# Supplementary Note: Sequence Edits in a Minibinder against a DUF6969 Domain-Containing Protein

The target is a DUF6969 domain-containing protein from unclassified *Acidiphilium*.

Target sequence: MSGWRFFYHAHAVRERLRAEHGHFHIFTPGPAGGMGFTHLIGISVDVQGLPIRLFTTNRWVTDEAWQPAAAIGRRVLRPRLAGASPGDVACWLENLVVLFAPDIVALLYARDARMGSGIGPGDRRFEDRRLRIPSQTRVSLAAALRRLAAA

Starting binder sequence: EKVTEKEVEEAYEADLEFMKYYLELLEIAAEGDDDDDDVKKRYKKTLKKVNKAVKKFNKKLQKLLRKA

Modelled complex:
């Protein structure tokens, strides 16, 4: 129905003792007329499940259907994961996306700045294994909730 | 009306409770065989806890977002 999707990647148990348990990847529908999904944002969680980092990825990381920040940035304000399974976790993710919306939008534009203007589908930078995470920032659920109290 | 510190603390605590069960659910899925009836039963039981806890958080957070 919404066309959005997500999945969670847990790190191996040994790696989870390094403070990060894993991360969610959230995708919005790909370009009109095509098939596939565009990576919107990654959300890392610690071993207690608290969000600790937001990050974007280069195209090769998830083999996404790439779209520029200008095409997808406004979608952050109205995430549509409804219908994804399990549905109540999808709602939780939607709420987190809205809560962190300013950070996510900023990261999408920073991603595009890192990739450079004029980048086309065949650009070798999309395949550059040294460029995995074009933009990222640390976050705190407590800080984000307190921003609501300050608003 | 303003979001209070108590409301922030309550939403934070609700998220911790949800994430405790969600991480447990993921561990059951990772360690068990999908065809094992005991694993299936444990997964469904834990999923009920996940759904209950996450609904509590979603309600609290949505209320805060409306106030902001």
């Amino acid at each position: 129905m919404s066309g959005w999707r997500f999945f969670y990647h847990a790190h191996a148990v040994r790696e989870r003792l390094r403070a990060e348990h894993g991360h969610f990847h959230i995708f919005t529908p790909g370009p009109a007329g095509g098939m596939g999904f565009t990576h919107l944002i990654g959300i890392s969680v610690d071993v207690q499940g608290l969000p600790i980092r937001l990050f974007t990825t280069n195209r090769w990381v998830t083999d996404e259907a790439w779209q520029p920040a200008a095409a997808i940035g406004r979608r952050v304000l109205r995430p549509r994961l409804a219908g994804a399974s399990p549905g109540d976790v999808a709602c939780w993710l939607e709420n987190l996306v809205v809560l962190f919306a300013p950070d996510i939008v900023a990261l999408l534009y920073a991603r595009d700045a890192r990739m450079g203007s004029g980048i086309g589908p065949g650009d070798r930078r999309f395949e550059d294994r040294r460029l995995r995470i074009p933009s990222q920032t640390r976050v705190s659920l407590a800080a984000a909730l307190r921003r609501l109290a300050a608003a | 009306e303003k979001v209070t510190e108590k409301e922030v603390e309550e939403a934070y605590e609700a998220d911790l409770e949800f994430m405790k069960y969600y991480l447990e659910l993921l561990e059951i899925a990772a360690e068990g065989d999908d065809d094992d009836d005991d694993v299936k039963k444990r997964y469904k039981k834990t999923l009920k806890k996940v759904n209950k806890a996450v609904k509590k958080f979603n309600k609290k957070l949505q209320k805060l977002l409306r106030k902001a």

Every structure and every outcome below is a structure prediction model's opinion of the interface; none of it was measured in a laboratory.

## Trial 1: Y22D, N51S

Y22D with N51S — predicted call: worse. The template stays as it is. Tyr22, on the binder's first helix, lies against the target's Phe24 and Val89. Asp22 has no settled position there. On the second helix, Asn51 only grazes the target's Asp88, and Ser51 is not reliably placed either. A small, charged aspartate probably cannot replace an aromatic ring beside Phe24 and Val89, although the trial does not separate the two edits.

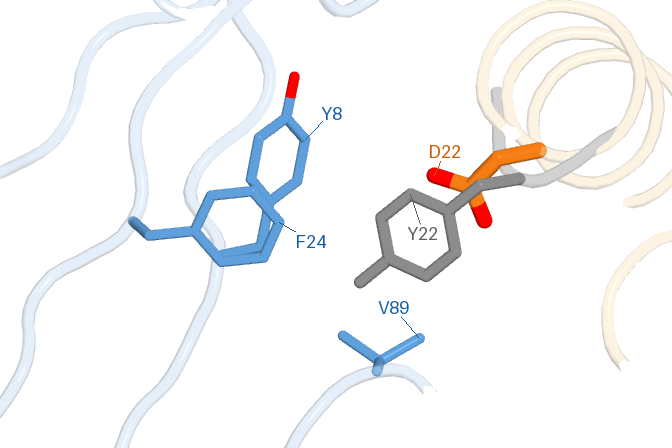
Close-up of Y22D, with the old side chain in gray, the new one in orange and the target's Tyr8, Phe24 and Val89 in blue. Here and below, any dashes link polar atoms that lie close in one sampled model; the text follows the consensus of the predictions, so the two can differ.

## Trial 2: L23F

Effect on affinity, L23F: strongly beneficial, according to the prediction. The edit enters the template. Leu23, on the first helix, touches the target's His21 and Gln48. Phe23 keeps His21 and reaches Val47 and Gly49 in the neighboring loop. The gain comes even though the binder's Glu27 loses its salt bridge with the target's Arg16 in this model. The likely reason is the larger aromatic surface that phenylalanine offers to this strand-and-loop region.

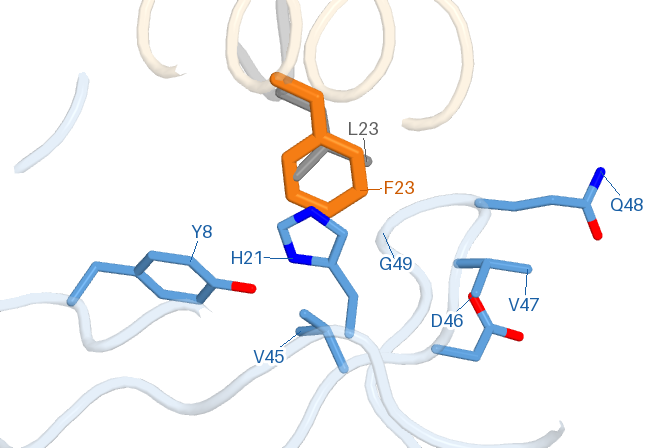
Close-up of L23F beside the target's Tyr8, His21, Val45, Asp46, Val47, Gln48 and Gly49.

## Trial 3: M19S

The binder bearing M19S is predicted to engage the target far less tightly than the template does. The edit is dropped. Met19, on the first helix, rests on the target's Gly49 and Trp92, bridging a loop and a helix. Ser19 has no dependable placement at the interface. Serine is short and polar, so it presumably leaves the broad face of Trp92 without a greasy partner.

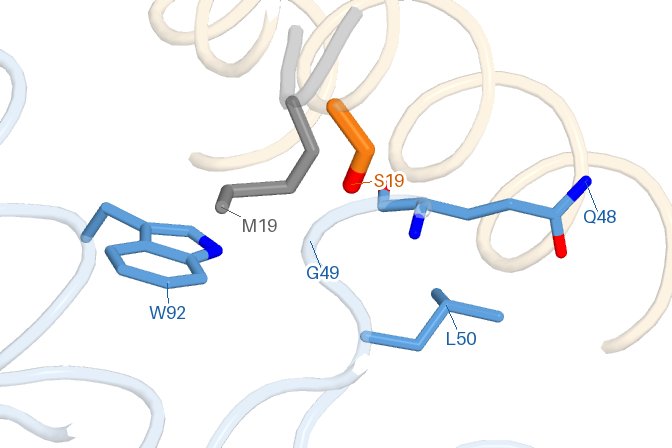
Close-up of M19S beside the target's Gln48, Gly49, Leu50 and Trp92.

## Trial 4: F18N

F18N in the binder — predicted to weaken binding to the target by a large margin. The template is unchanged. Phe18 sits one residue before Met19 on the first helix and lies against the target's Val89 and Trp92, both on a helix. Asn18 shows no clear position against either. Asparagine is smaller, polar and not aromatic, which probably suits this hydrophobic pair poorly.

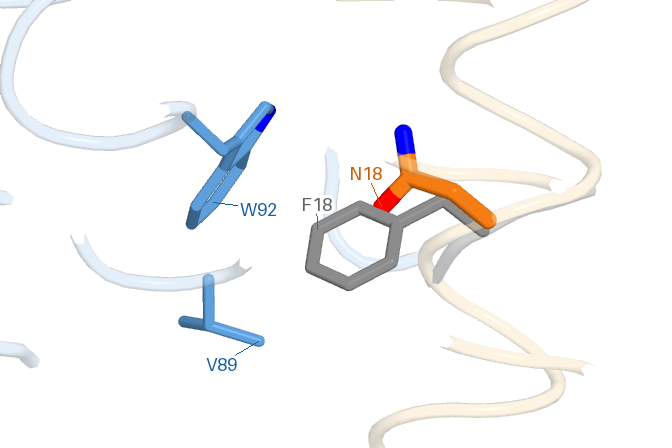
Close-up of F18N beside the target's Val89 and Trp92.

## Trial 5: N51R, L65F

Where N51R and L65F are made together, this binder's predicted affinity climbs. Both edits are carried forward. On the second helix, Leu65 touches the target's Val98, Leu99 and Leu148; Phe65 keeps all three and adds Asn95. Residue 51 makes only slight contact with the target's Asp88, both as asparagine and as arginine. Phenylalanine's larger hydrophobic surface is a plausible source of the gain, but the pair was tried together and neither edit can be credited alone.

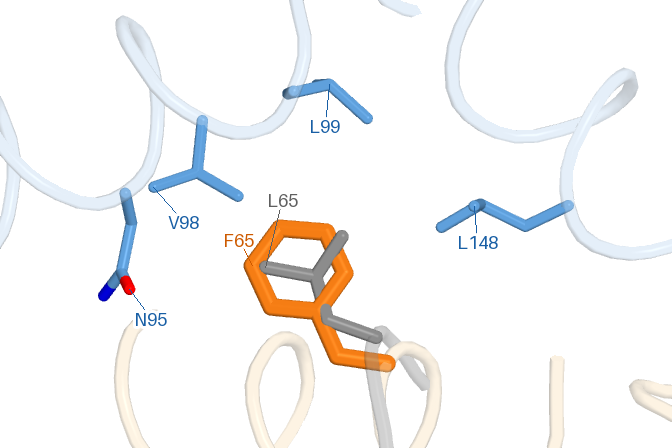
Close-up of L65F beside the target's Asn95, Val98, Leu99 and Leu148.

## Trial 6: F23L, L61Y

F23L with L61Y — predicted call: worse. Neither edit is kept. Phe23 in the template touches the target's His21, Val45, Val47, Gln48 and Gly49, whereas Leu23 holds only His21 and Gln48. On the second helix, Leu61 rests on Asn95. Tyr61 stays there, adds Leu99 and Leu145, and its side chain hydrogen-bonds to the backbone of Asn95.

Elsewhere, the binder's Val3 loses Leu148 and Val8 loses Arg146, while Lys55 trades Asp88 for Pro86 and Gly87, and Val54 gains Gly87. The smaller side chain at position 23 may outweigh what Tyr61 gains, though the trial does not isolate either edit.

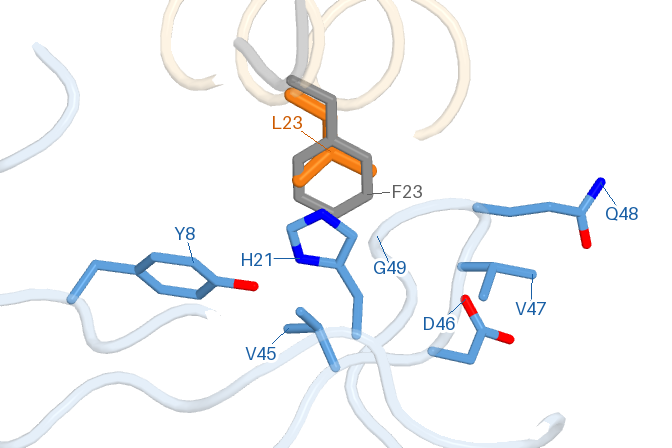
Close-up of F23L beside the target's Tyr8, His21, Val45, Asp46, Val47, Gln48 and Gly49.

## Trial 7: D15L

Effect on affinity, D15L: strongly detrimental, by prediction. The template keeps its aspartate. Asp15, in the middle of the first helix, hydrogen-bonds to the target's Trp92 and touches Leu141. Leu15 touches Leu50, Pro51, Trp92 and Leu141, so its hydrophobic contact is wider, but the hydrogen bond is gone.

Further away, Val3 loses Leu148, Val8 loses Arg146 and Lys55 loses Asp88, while Ala11 gains Leu145. A leucine side chain cannot hydrogen-bond, which may matter here, but the contacts do not fully account for so large a drop.

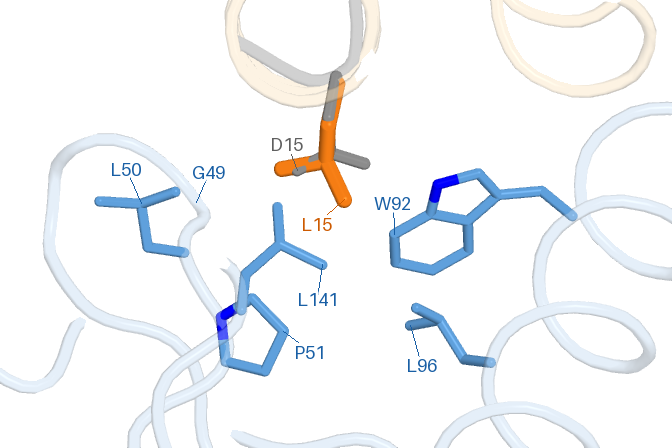
Close-up of D15L beside the target's Gly49, Leu50, Pro51, Trp92, Leu96 and Leu141.

## Trial 8: V3I, V8L, D15Y, V54G

The binder bearing V3I, V8L, D15Y and V54G is predicted to engage the target more tightly than the template does. All four edits are carried forward. Tyr15 gives up aspartate's hydrogen bond to Trp92, but its side chain bonds to the backbone of the target's Gly49. It also touches Gly49, Leu50, Pro51, Trp92, Leu96 and Leu141.

In the loop before the first helix, Ile3 keeps Leu148 and Ala149. On that helix, Leu8 keeps Leu145 and Arg146 and adds Ala149. On the second helix, Gly54 only grazes Trp92, where Val54 touched both Asp88 and Trp92. Ala11 and Tyr12 gain Leu145, Tyr22 gains Tyr8, and Asn58 loses its hydrogen bond to the backbone of Asp88.

Tyrosine combines an aromatic ring with a polar group, which seems apt at position 15, but the improvement belongs to the set of four.

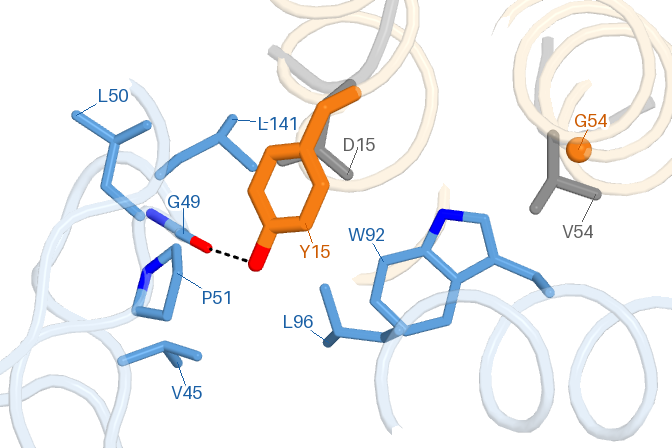
Close-up of D15Y and V54G beside the target's Val45, Gly49, Leu50, Pro51, Trp92, Leu96 and Leu141.

## Trial 9: L8M, Y22L, L26A, A68I

L8M, Y22L, L26A and A68I in the binder — predicted to weaken binding to the target. The template is retained. Met8 touches the same three residues as Leu8: Leu145, Arg146 and Ala149. Leu22 only skims Phe24 and Val89 and misses Tyr8, which Tyr22 also touches. Leu26, further along the first helix, rests on Tyr8; Ala26 has no lasting contact. At the binder's end, Ile68 keeps Leu148 and adds Ala151. The lost side-chain bulk at positions 22 and 26 is a reasonable suspect, though the four edits are not separated.

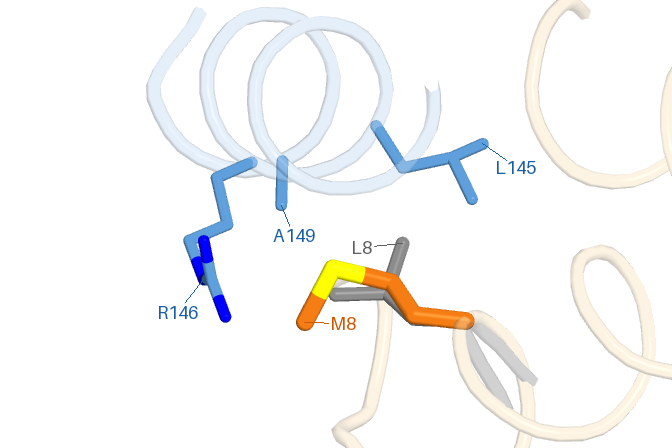
Close-up of L8M beside the target's Leu145, Arg146 and Ala149.

## Trial 10: A11G

Where A11G is made, this binder's affinity is preserved, as far as the prediction can tell. With no clear advantage, the edit is not adopted. Ala11, on the first helix, touches the target's Leu145, and Gly11 only brushes it. The edit removes a single methyl group, so the contact at stake is probably too small to matter much.

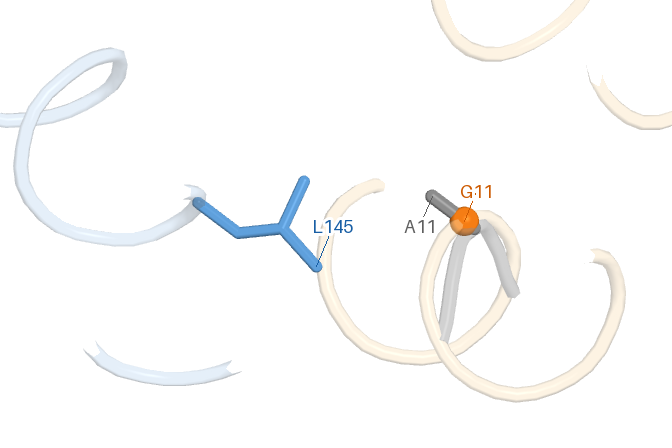
Close-up of A11G beside the target's Leu145.

## Trial 11: K40Q

K40Q — predicted call: no real difference. The template keeps its lysine. Residue 40 is on the second helix and has no steady contact with the target, either as lysine or as glutamine. The edit removes a positive charge, but apparently at a place where the target does not sense it.

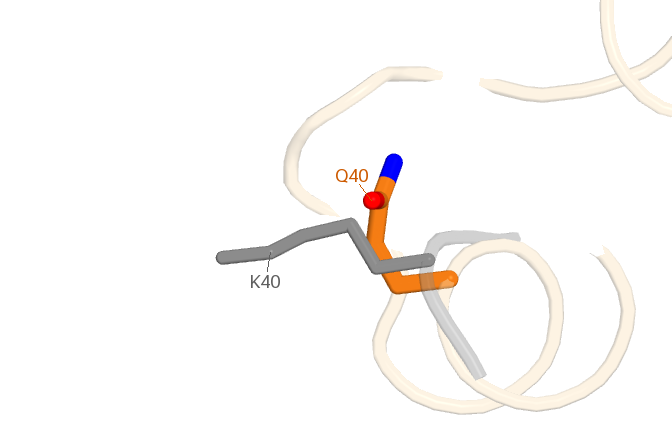
Close-up of K40Q, where no target residue is close enough to be drawn.

## Trial 12: L26K

Effect on affinity, L26K: none expected. The edit is not carried forward. Leu26 rests on the target's Tyr8, and Lys26 does the same. Lysine has a long hydrocarbon stretch before its charged end, which may be enough to maintain this contact.

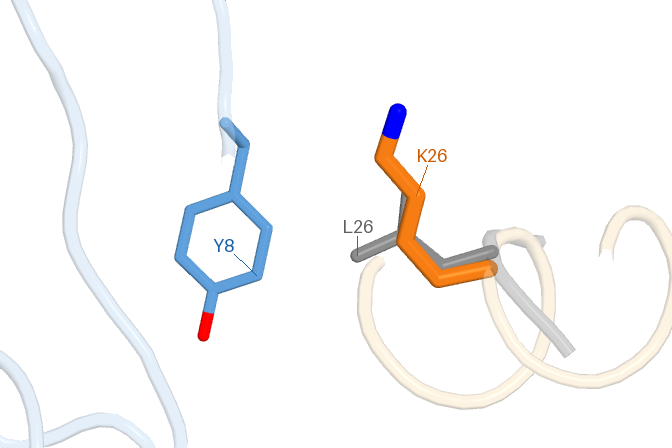
Close-up of L26K beside the target's Tyr8.

## Trial 13: Y12W, L61Y

The binder bearing Y12W and L61Y is predicted to engage the target far less tightly than the template does. Both edits are discarded. Tyr12, on the first helix, touches the target's Leu50, Leu141, Ala142 and Leu145; Trp12 keeps only Leu50 and Ala142. On the second helix, Tyr61 keeps Asn95 and Leu99, adds Leu145, and hydrogen-bonds through its side chain to the backbone of Asn95.

Nearby, Leu8 loses Arg146 and Ala149, and Ala11 loses Leu145. Tryptophan may be too bulky for the space that Tyr12 fills, but the two edits were made together and the blame cannot be assigned.

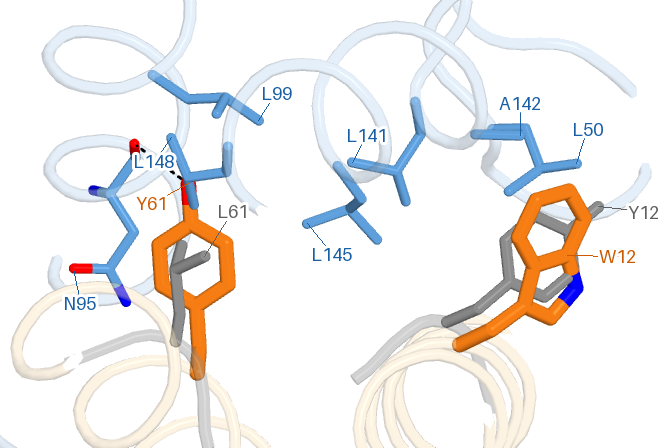
Close-up of Y12W and L61Y beside the target's Leu50, Asn95, Leu99, Leu141, Ala142, Leu145 and Leu148.

## Trial 14: R51N, F65Y

R51N and F65Y in the binder — predicted to leave binding to the target about as it is. The template does not change. Arg51 and Asn51 both touch the target's Asp88. Tyr65 retains Val98, Leu99 and Leu148, and its side chain gains hydrogen bonds to the backbone of Asn95 and Leu99. Meanwhile, the binder's Leu61 loses Leu99. Tyrosine and phenylalanine share an aromatic ring, which may explain why the exchange is tolerated; the added hydrogen bonds bring no visible benefit.

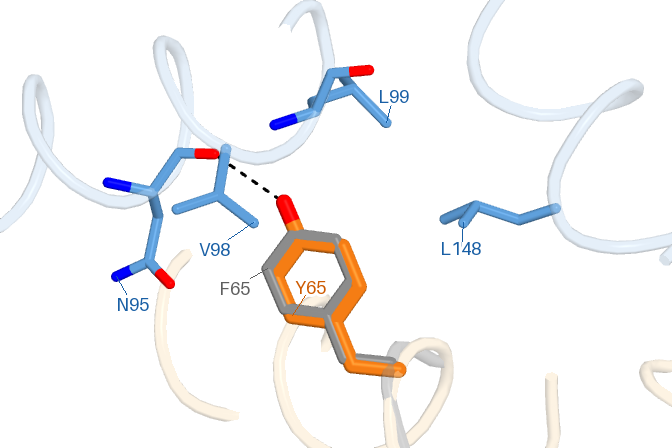
Close-up of F65Y beside the target's Asn95, Val98, Leu99 and Leu148.

## Trial 15: I3R, L61V, L64R, F65R

Where I3R, L61V, L64R and F65R are made, this binder's predicted affinity slips. The template is kept. Ile3 loses Leu148 and Ala149 on becoming arginine, which finds no steady partner. Val61 keeps Asn95 but not Leu99. Arg64 keeps Leu148 and adds Ala149. Arg65 hydrogen-bonds to Asn95 and touches Val98 and Leu148, but loses Leu99.

Elsewhere, Gln62 loses its hydrogen bond to Asn95, and Ala68 trades Leu148 for Ala151. Three added positive charges probably sit poorly against a largely hydrophobic patch, though no single edit can be singled out.

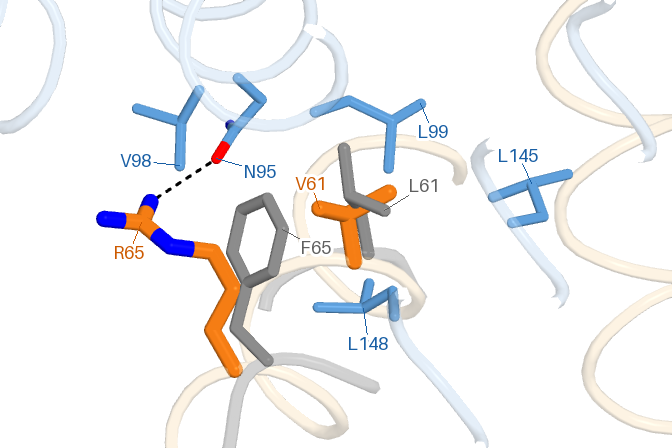
Close-up of L61V and F65R beside the target's Asn95, Val98, Leu99, Leu145 and Leu148.

## Trial 16: Y22H, F23Q

Y22H with F23Q — predicted call: much worse. Neither edit is adopted. His22 holds on to Phe24 but loses Tyr8 and Val89. Phe23 rests on His21, Val45, Val47 and Gly49, whereas Gln23 makes only faint contact with His21, Asp46, Val47, Gln48 and Gly49. Replacing phenylalanine with a polar, non-aromatic side chain is a likely contributor, although position 22 changes at the same time.

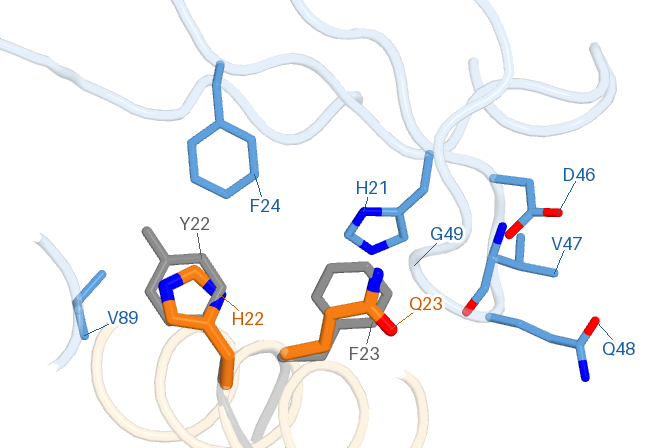
Close-up of Y22H and F23Q beside the target's His21, Phe24, Asp46, Val47, Gln48, Gly49 and Val89.

## Trial 17: A11N, Y15D

Effect on affinity, A11N with Y15D: strongly detrimental, by prediction. The template is unchanged. Asn11 still touches Leu145. Asp15 regains a hydrogen bond to Trp92 and keeps Leu141, but it gives up Tyr15's bond to the backbone of Gly49 and its contacts with Gly49, Leu50, Pro51 and Leu96.

Tyr12 also loses Leu145, Leu61 loses Leu99 and Leu64 loses Leu148, while Phe23 gains Gln48. The loss of tyrosine's broad aromatic surface is the more visible change, but A11N may contribute.

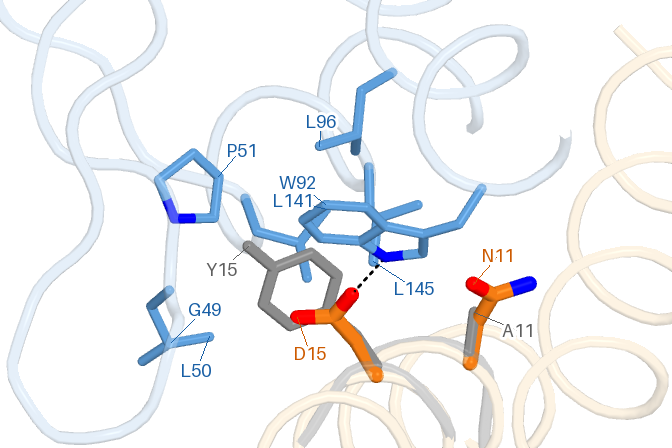
Close-up of A11N and Y15D beside the target's Gly49, Leu50, Pro51, Trp92, Leu96, Leu141 and Leu145.

## Trial 18: L8W, F23P

The binder bearing L8W and F23P is predicted to engage the target far less tightly than the template does. Both edits are rejected. Trp8 keeps Leu145 and Arg146 and exchanges Ala149 for Ala142. Pro23 retains only a faint touch on His21, so Val45, Val47 and Gly49 lose their partner. Proline is small and tends to disrupt helices, which makes it a probable problem within the first helix, but the trial does not isolate it from L8W.

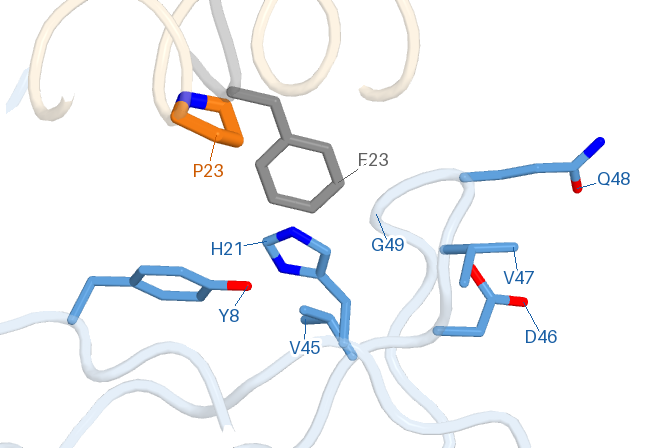
Close-up of F23P beside the target's Tyr8, His21, Val45, Asp46, Val47, Gln48 and Gly49.

## Final design

The best design is the template established with V3I, V8L, D15Y and V54G, which also carries L23F, N51R and L65F. It is predicted to be far better than the starting design.

Final binder sequence: EKITEKELEEAYEAYLEFMKYYFELLEIAAEGDDDDDDVKKRYKKTLKKVRKAGKKFNKKLQKLFRKA

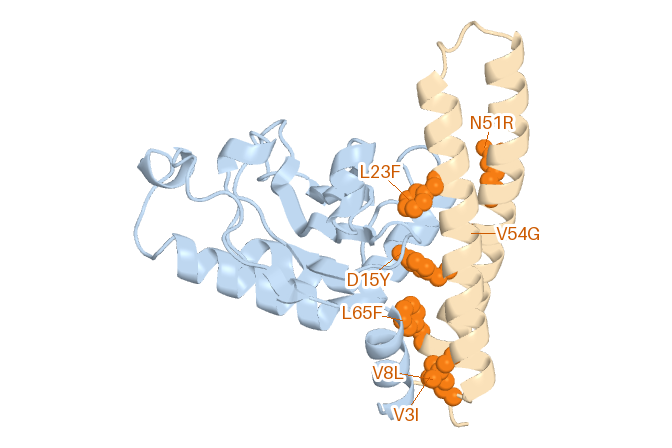
The whole final complex, with the target in pale blue, the binder in pale orange, and the side chains that differ from the start as orange spheres.

## What this target wants from a binder

The predictions favor a mostly hydrophobic, aromatic-rich first helix. The clearest evidence comes from edits tried alone. Position 23 wants phenylalanine against His21, Val45, Val47 and Gly49; leucine, glutamine and proline all appear in weaker designs. Position 18 favors phenylalanine over asparagine beside Val89 and Trp92, and position 19 favors methionine over serine beside Gly49 and Trp92.

Position 15 appears to want both surface and a hydrogen bond. Leucine alone fares far worse than aspartate, while tyrosine belongs to the favored set of four, and reverting it alongside A11N is strongly disfavored. Position 22 seems to prefer tyrosine near Tyr8, Phe24 and Val89, since aspartate, leucine and histidine all sit in weaker designs, though always with other edits.

On the second helix, position 65 suits an aromatic side chain against Val98, Leu99 and Leu148. Phenylalanine and tyrosine score alike when the latter comes with R51N, and arginine appears only in a weaker group. Leucine remains the safer choice at position 61, with the same caution about combined edits.

Some places are forgiving: position 11 accepts glycine, position 26 accepts lysine and position 40 accepts glutamine. The predictions advise against small or polar replacements at positions 18, 19 and 23, and give reason for caution about adding positive charge near Leu148 or extra bulk at position 12.